# Designing a nanobody against a DUF4258 domain protein

The target is a DUF4258 domain-containing protein from the Microgenomates group, possibly one domain of a longer chain. Its binding site consists mostly of beta strands, bordered by loops and helices.

Target sequence: MKIILTKHVLKRLEERNIKGVWAKQCAKEPDFVFPAGDNKKAYLKDLGKNYLKVIIVEEGVNLVILTAYWFAKSRLKRYNPN

Starting nanobody: QVQLVETGGGLVQAGGSLRLSCAASGNTSDIFLMGWYRQAPGKQRELVAAINDGGKKIYADSVQGRFTISRDNAKNAVYLQMNSLTPEDTAVYFCNATSLDWRITPKTEEYWGQGTQVTVSS

Backbone model:
Amino acid sequence: MKIILTKHVLKRLEERNIKGVWAKQCAKEPDFVFPAGDNKKAYLKDLGKNYLKVIIVEEGVNLVILTAYWFAKSRLKRYNPN
Amino acid sequence: QVQLVETGGGLVQAGGSLRLSCAASGNTSDIFLMGWYRQAPGKQRELVAAINDGGKKIYADSVQGRFTISRDNAKNAVYLQMNSLTPEDTAVYFCNATSLDWRITPKTEEYWGQGTQVTVSS
Repeated sequence: MKIILTKHVLKRLEERNIKGVWAKQCAKEPDFVFPAGDNKKAYLKDLGKNYLKVIIVEEGVNLVILTAYWFAKSRLKRYNPN
Repeated sequence: QVQLVETGGGLVQAGGSLRLSCAASGNTSDIFLMGWYRQAPGKQRELVAAINDGGKKIYADSVQGRFTISRDNAKNAVYLQMNSLTPEDTAVYFCNATSLDWRITPKTEEYWGQGTQVTVSS
């Protein structure tokens, strides 16, 4: 299994105060996984104050990190299986 | 392949309680996440609660404090205790399971039950 995080995506994450190692940890060991539309999934990891939400495409043996956000625990009602 | 069977739905008066149960059978060794979703008439299916294999829980804001999810890993079962029910809780409730097998592929697989009706009357 390979976790793919491009330099372009990493730069955008760093602008949001999200370290690449945190996004990779979430992809490797998520606390929750929910559908995110199309063939994407939202991997969530509880990092204490907030969840880290990482948007991932599962592509063969690879996990491709597309983006990530800090996610308030109180906003989870917005996730639907649709 | 995983099969999910829900039980415990029915008709209850507002303010009442129900307990939903869901049992998983088949290839259950890789079940990472179990949970409950609901769909009211004319609405999209929404997450109600989920619990992972380590016991971490997540709830929709609308049920926080009223509903409790729990899991029996030995029985591969998940439960939803629903207290202080209101007519807005009326929906078909679906059990969901997500498997993850890092040994073969890093793919998550989702399984769904057929649903159980919960009706809350005033």

Every structure and binding effect described here is computed, and none is measured. Residues are numbered sequentially along each chain, without an antibody numbering scheme.

At the start, the binder's CDR1 and CDR2 loops lie over target Asp31, Phe32 and Phe34, while CDR3 reaches across to target Met1, Lys41, Glu58 and Leu63. Each trial mutates the best design so far, called the parent, and is compared with it.

1. What does P106Y/T108Q do in CDR3? Predicted affinity decreases, so the starting design remains the parent. Binder Pro106 rests against target Met1, Val61 and Leu63, whereas tyrosine reaches only Met1. Binder Thr108 touches target Val33 and hydrogen-bonds to Lys41 and Glu58. Glutamine keeps the Lys41 bond and adds one to target Tyr43, but gives up Val33 and Glu58. Either mutation could be responsible.

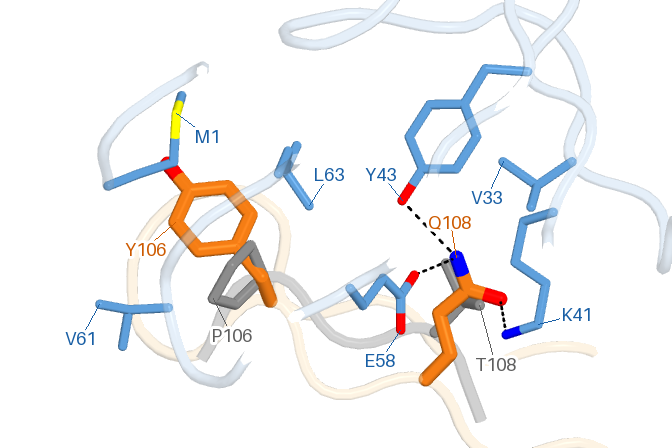
T108Q and P106Y near target Met1, Lys41, Tyr43 and Glu58, with old side chains in gray, new ones in orange and target residues in blue. Dashes in these pictures mark polar contacts in a single prediction; the discussion ignores those that don't recur across predictions.

2. How does the binder fare with F32W/E110Q? Its predicted affinity increases, and both mutations carry forward. In CDR1, tryptophan keeps the phenylalanine's contacts with target Asp31 and Phe32 and extends to Pro30 and Val33. In CDR3, Gln110 settles against target Pro35, which glutamate only grazed. The broader ring and the neutral amide may both improve packing, but their contributions cannot be separated.

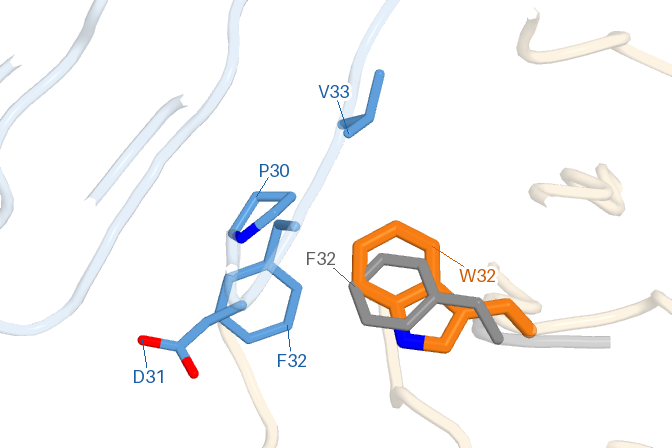
F32W beside target Pro30, Asp31, Phe32 and Val33.

3. What follows from W32N/K56L? Predicted affinity decreases sharply, and the parent stays. The variant has no reliable modelled placement, so only the old contacts offer clues. Asparagine is probably too small to replace binder Trp32 across target Pro30 to Val33, and leucine cannot form the salt bridge between CDR2 Lys56 and target Asp31.

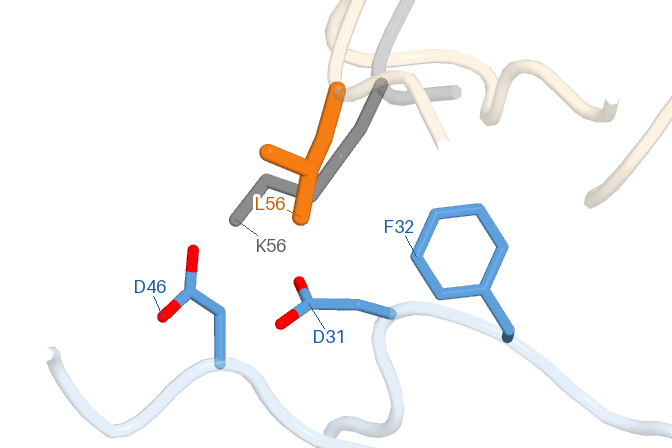
K56L with target Asp31, Phe32 and Asp46.

4. What about K56L/T108S? This pair decreases predicted affinity and is dropped. Binder Leu56 lies against target Asp31 and Phe32 without the salt bridge. Binder Ser108 preserves the hydrogen bonds to target Lys41 and Glu58 but, lacking threonine's methyl group, loses Val33. Binder Ile58 also parts from target Tyr51. The cost may come from charge pairing, packing or both.

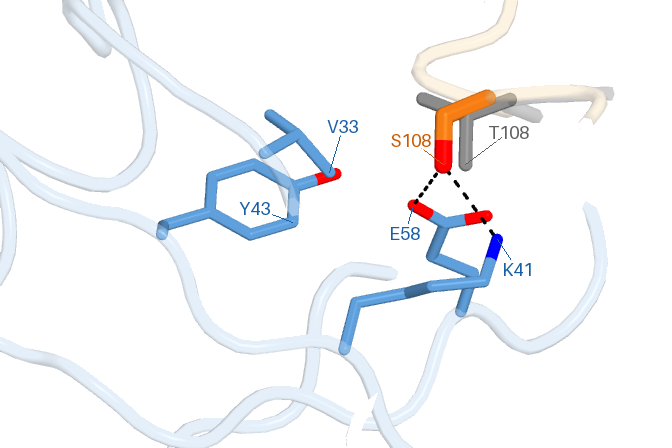
T108S among target Val33, Lys41, Tyr43 and Glu58.

5. How does L33D/I58V affect the design? There is a large decrease in predicted affinity, leaving the parent unchanged. CDR1 Leu33 covers target Phe32, Val33 and Phe34, while CDR2 Ile58 meets target Phe32 and Tyr51. The variant's binding geometry is uncertain, but burying a carboxylate on this nonpolar patch is likely to be costly, and valine offers less packing surface than isoleucine.

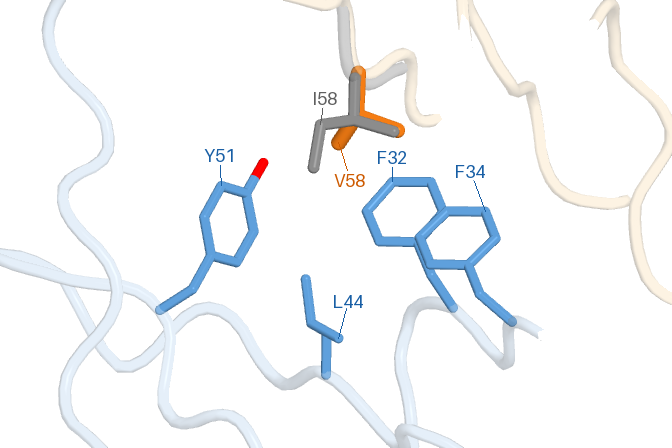
I58V overlaid on the parent's pose, near target Phe32, Phe34, Leu44 and Tyr51.

6. What is the effect of K56R/T98I? Predicted affinity decreases greatly, and neither mutation is kept. Binder Lys56 pairs with target Asp31, and CDR3 Thr98 just brushes target Val33. Arginine retains the positive charge in a different shape, while isoleucine replaces a hydroxyl with nonpolar bulk. No dependable complex emerges, and the old contacts do not explain so large a loss.

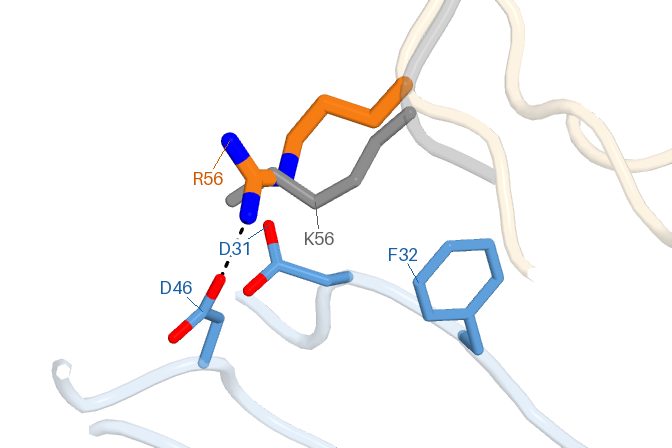
K56R near target Asp31, Phe32 and Asp46.

7. Where does N52K/P106Y lead? It leads to a steep decrease in predicted affinity, so the parent stands. CDR2 Asn52 hydrogen-bonds to the backbone of target Asp31, a short-range interaction that a long lysine may not reproduce. Tyrosine again replaces the binder proline lying against target Met1, Val61 and Leu63. Both changes are suspects, since the variant cannot be placed with confidence.

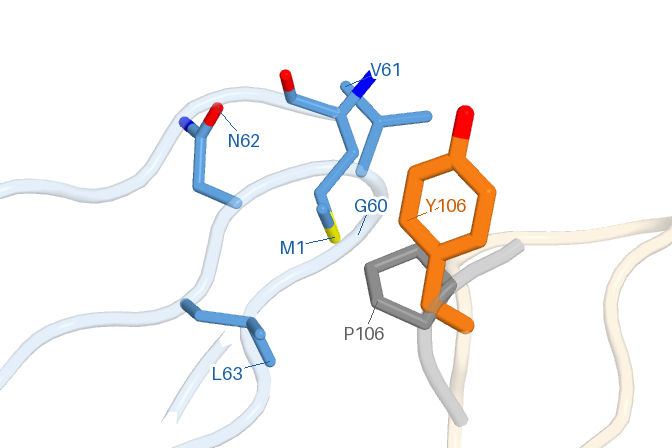
P106Y superimposed on the parent's pose, with target Met1, Val61 and Leu63.

8. What happens with I58L/K107R? Predicted affinity increases, making this the new parent. Binder Leu58 keeps target Phe32 and Tyr51 and adds Phe34. In CDR3, Lys107 hardly reached target Glu58. Arginine lies against target Met1 and Leu63 and hydrogen-bonds to the backbone of Ala27 and Lys28, while its own backbone bonds to Glu58. Together these gains apparently outweigh binder Lys56 losing its salt bridge to target Asp31, and binder Pro106 losing target Met1 and Val61.

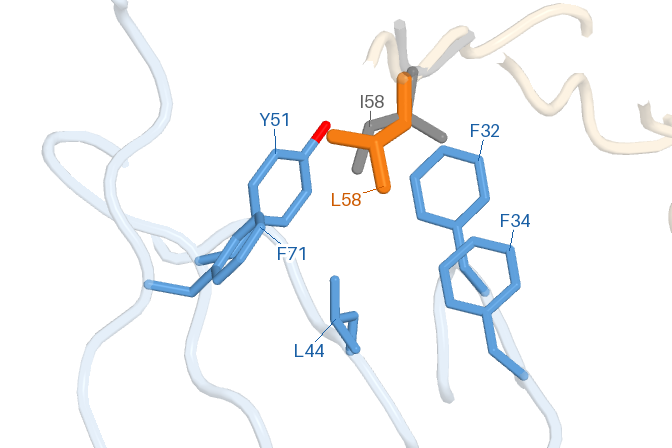
I58L among target Phe32, Phe34, Leu44, Tyr51 and Phe71.

9. How does R103S/R107F compare with the parent? The pair increases predicted affinity and is carried forward. Binder Phe107 gives up arginine's bonds to target Ala27 and Lys28, but nestles among Met1, Glu58, Val61 and Leu63 and retains the backbone bond to Glu58. Binder Trp102 gains target Met1 and Leu63, and binder Thr105 gains target Val61. Better nonpolar packing is a plausible cause. Binder position 103 makes no lasting contact before or after, though an indirect effect remains possible.

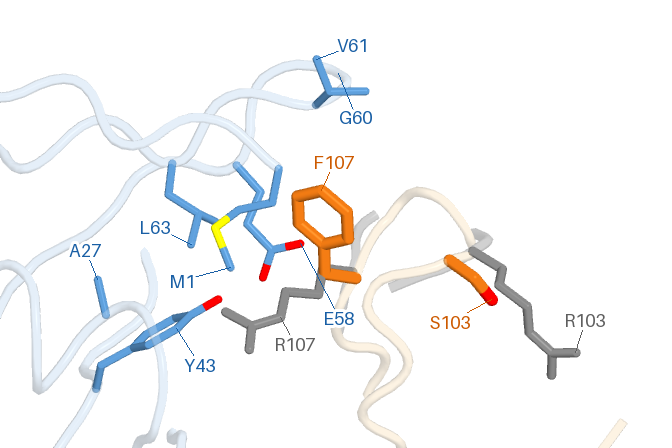
R107F and R103S, shown with target Met1, Glu58, Val61 and Leu63.

10. What comes of L58F/T108R? Predicted affinity decreases substantially, and the parent is retained. Binder Phe58 adds target Leu44 and Phe71 to leucine's contacts. Binder Arg108 makes a salt bridge with target Glu58 and a hydrogen bond to Tyr43, replacing threonine's hydrogen bonds to Lys41 and Glu58. The binder shifts: its Leu33 leaves target Phe34, its Thr105 leaves target Val61, and its Phe107 loses the backbone bond to target Glu58. The larger side chains seem to gain contacts at the expense of overall fit.

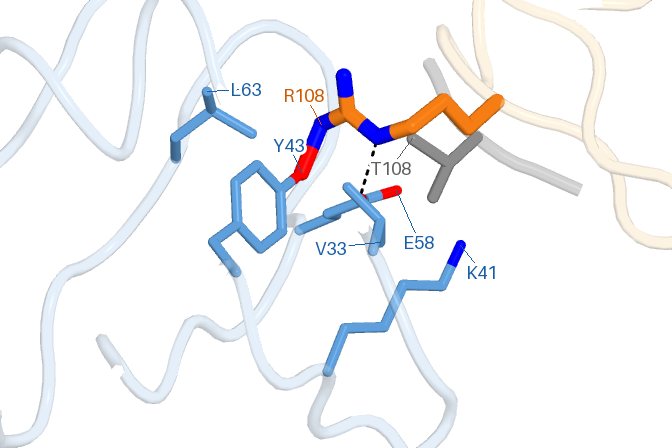
T108R beside target Val33, Lys41, Tyr43 and Glu58.

11. What does K57A/L58F do in CDR2? It decreases predicted affinity and is set aside. Binder position 57 only skims target Phe32 and Tyr51 with either side chain. Binder Phe58 again reaches target Leu44 and Phe71 but now loses Tyr51, and binder Thr105 trades target Val61 for a hydrogen bond to the Gly60 backbone. Leucine may simply fit better. The milder loss than in trial 10 suggests that T108R did harm there, although no mutation is isolated.

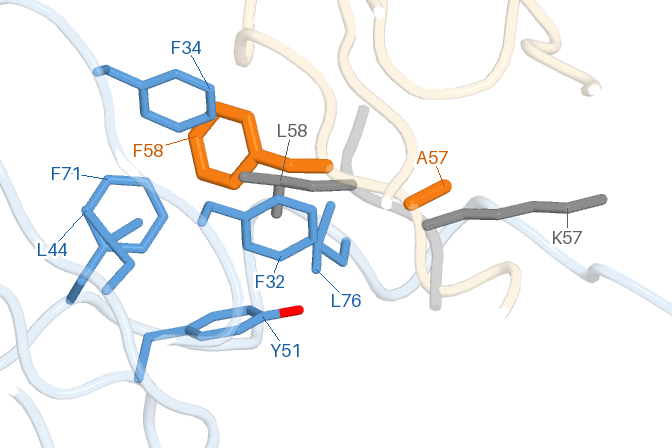
L58F and K57A near target Phe32, Phe34, Leu44, Tyr51 and Phe71.

12. How does the design respond to W102I/F107A? A large decrease in predicted affinity keeps the parent in place. Binder Trp102 covers target Met1 and Leu63, while isoleucine scarcely reaches Met1. Binder Ala107 still touches target Glu58 but loses the backbone bond to it, along with Met1, Val61 and Leu63. Binder Thr105 also leaves target Val61. Removing both rings probably uncovers much of this nonpolar patch.

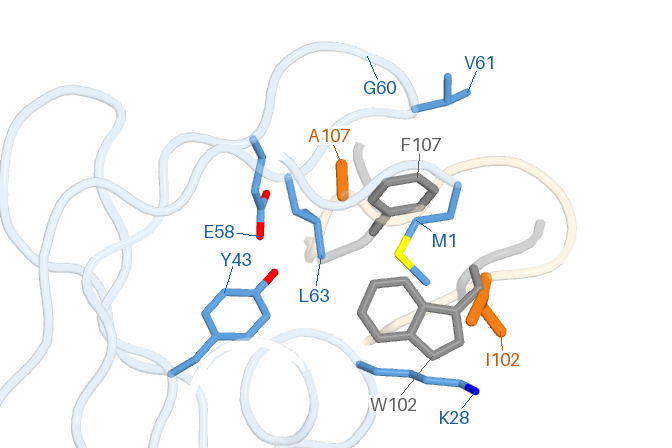
F107A and W102I with target Met1, Glu58, Val61 and Leu63.

13. What results from F107V/T108V? Predicted affinity decreases sharply, and the pair is discarded. Binder Val107 retains only a glancing contact with target Glu58. Binder Val108 resembles threonine in shape but has no hydroxyl: it touches target Lys41, and only its backbone bond to Glu58 survives. Binder Pro106 picks up target Met1 and Leu63, apparently too little to compensate, as binder Leu33 also loses target Phe34 and binder Trp102 loses target Leu63.

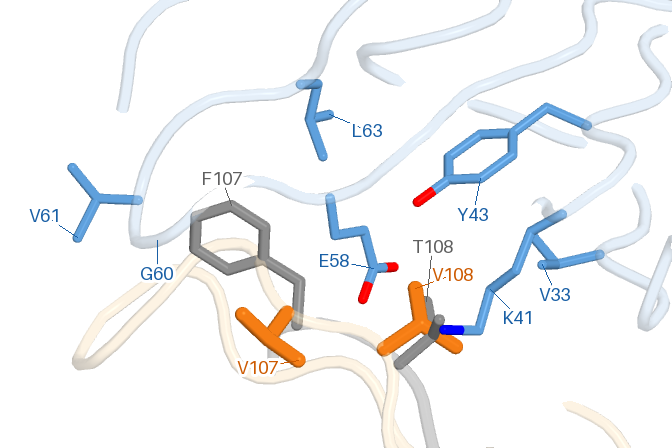
T108V and F107V near target Val33, Lys41, Glu58 and Leu63.

14. How does A50N/K56N turn out? Predicted affinity decreases greatly, so the parent continues. In CDR2, Ala50 sits against target Phe32 and Phe34, and Lys56 now forms a salt bridge with target Asp46. The variant has no trustworthy pose. A larger, polar residue at binder position 50 may crowd the aromatic rings, and a neutral one at 56 cannot supply the charge pair.

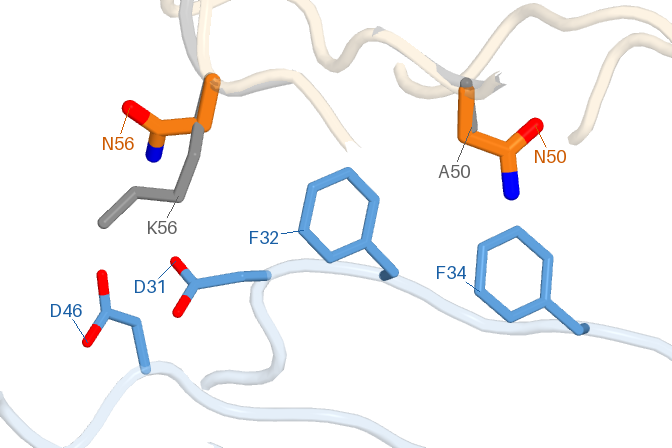
K56N and A50N laid onto the parent's pose, beside target Asp31, Phe32, Phe34 and Asp46.

15. What is the outcome of L33I/L58D? The decrease in predicted affinity is large, and neither mutation is adopted. Binder Leu33 and Leu58 both lie on target Phe32 and Phe34. Aspartate would bring a charge to those rings, while isoleucine branches closer to the backbone and may pack differently. These remain inferences, because the variant's placement is unresolved.

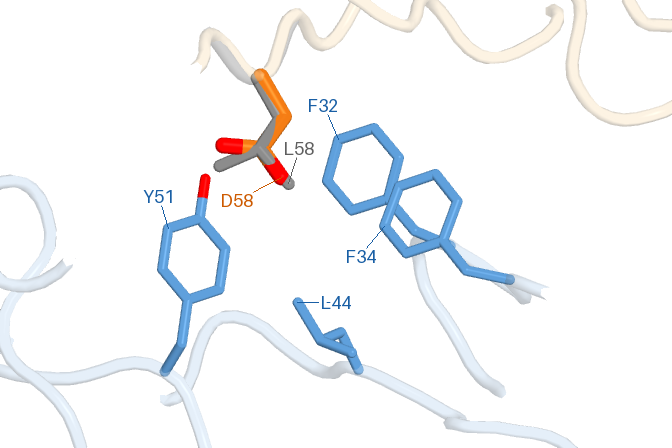
L58D overlaid on the parent's pose, among target Phe32, Phe34, Leu44 and Tyr51.

16. What does W102I/T105N change? It decreases predicted affinity steeply, and the parent stays. Binder Ile102 again loses target Leu63 and only grazes Met1. Binder Asn105 keeps target Gly60 but loses Val61, and binder Leu58 parts from target Tyr51. W102I also accompanies the large loss in trial 12, which suggests that the broad ring matters, though it is never replaced alone.

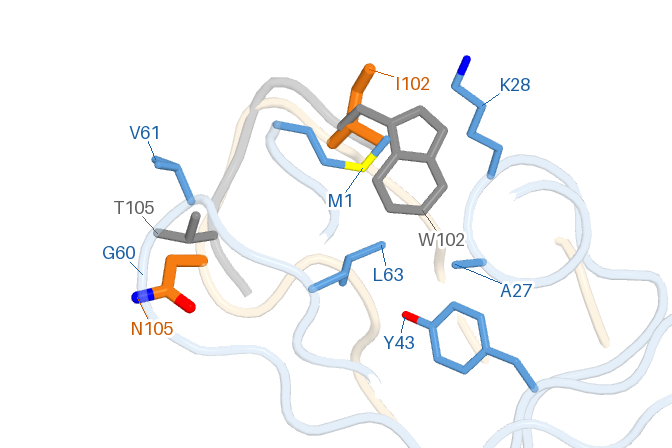
W102I and T105N near target Met1, Gly60, Val61 and Leu63.

17. How does L58P/F107L fare? Its predicted affinity decreases greatly, and it is not kept. With no convincing pose, the new contacts are unknown. Proline may distort the CDR2 backbone while removing leucine's reach to target Phe32, Phe34 and Tyr51. Binder Leu107 remains nonpolar but may not match the ring's coverage of target Met1, Val61 and Leu63.

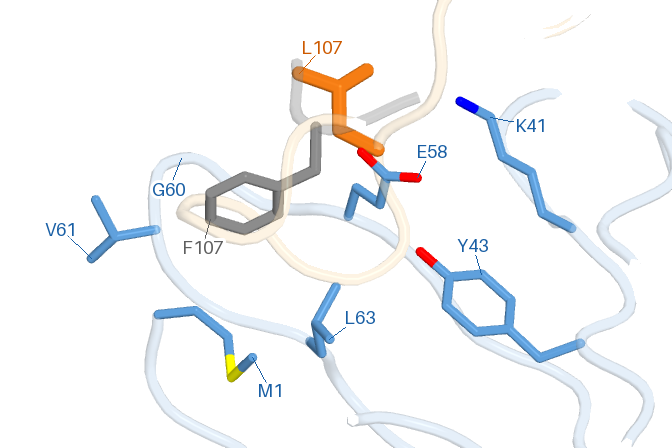
F107L placed on the parent's pose, with target Met1, Glu58, Val61 and Leu63.

18. What happens with A50P/T98S? Predicted affinity decreases sharply, leaving the parent as it is. Binder Pro50 touches target Phe32 and Phe34 as alanine does, and binder Ser98 loses only a faint contact with target Val33. The contacts do not account for the result. Proline might strain the strand leading into CDR2, but that is conjecture.

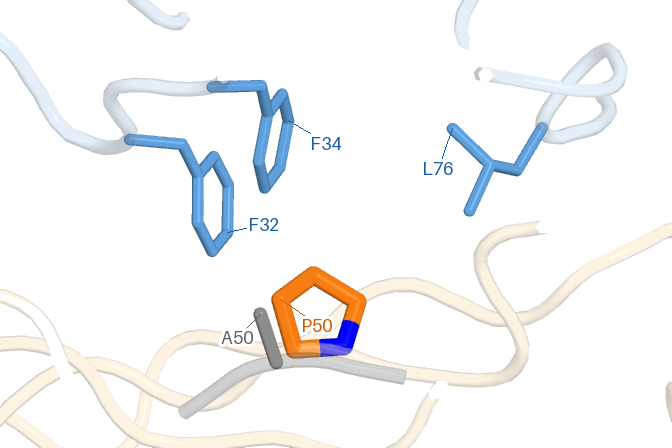
A50P beside target Phe32, Phe34 and Leu76.

The best design overall comes from trial 9. It carries F32W/I58L/R103S/K107F/E110Q relative to the start, with a large increase in predicted affinity and a confidently modelled interface.

Final nanobody: QVQLVETGGGLVQAGGSLRLSCAASGNTSDIWLMGWYRQAPGKQRELVAAINDGGKKLYADSVQGRFTISRDNAKNAVYLQMNSLTPEDTAVYFCNATSLDWSITPFTEQYWGQGTQVTVSS

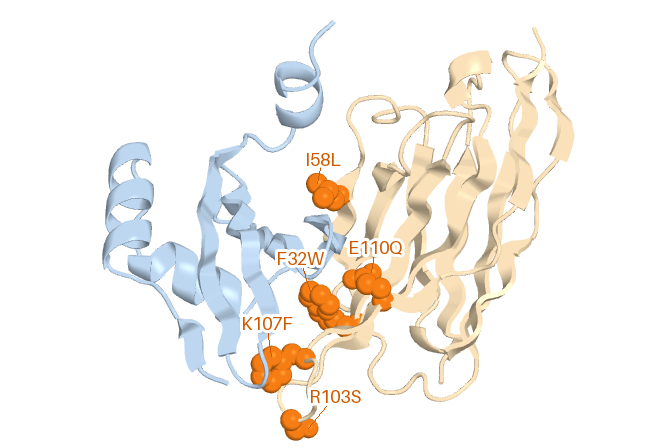
The whole final complex, with the target in pale blue, the binder in pale orange and side chains that differ from the start as orange spheres.

What does this target want from a binder? The predictions favor close coverage of two largely nonpolar patches, though the paired mutations make each position's preference an inference. Around target Pro30 to Phe34 and Tyr51, they favor a broad ring at binder position 32, leucines at 33 and 58, and a small alanine at 50, supported by framework Leu47. At the edges, binder Asn52 bonds to the target backbone, binder Lys56 offers a positive charge to nearby aspartates, and binder Gln110 rests on target Pro35.

Over target Met1, Val61 and Leu63, the predictions favor aromatic side chains at binder positions 102 and 107, with Thr105 alongside. Between the patches, binder Thr108 suits the site with a methyl group for target Val33 and hydrogen bonds to target Lys41 and Glu58.

The predictions argue against placing aspartate on the target's aromatic patch, shrinking the binder's rings at 32, 102 or 107, introducing proline at 50 or 58, and adding bulk at 58, 106 or 108. They favor added contacts where the binder also keeps its packing on both patches and the hydrogen bonds between them.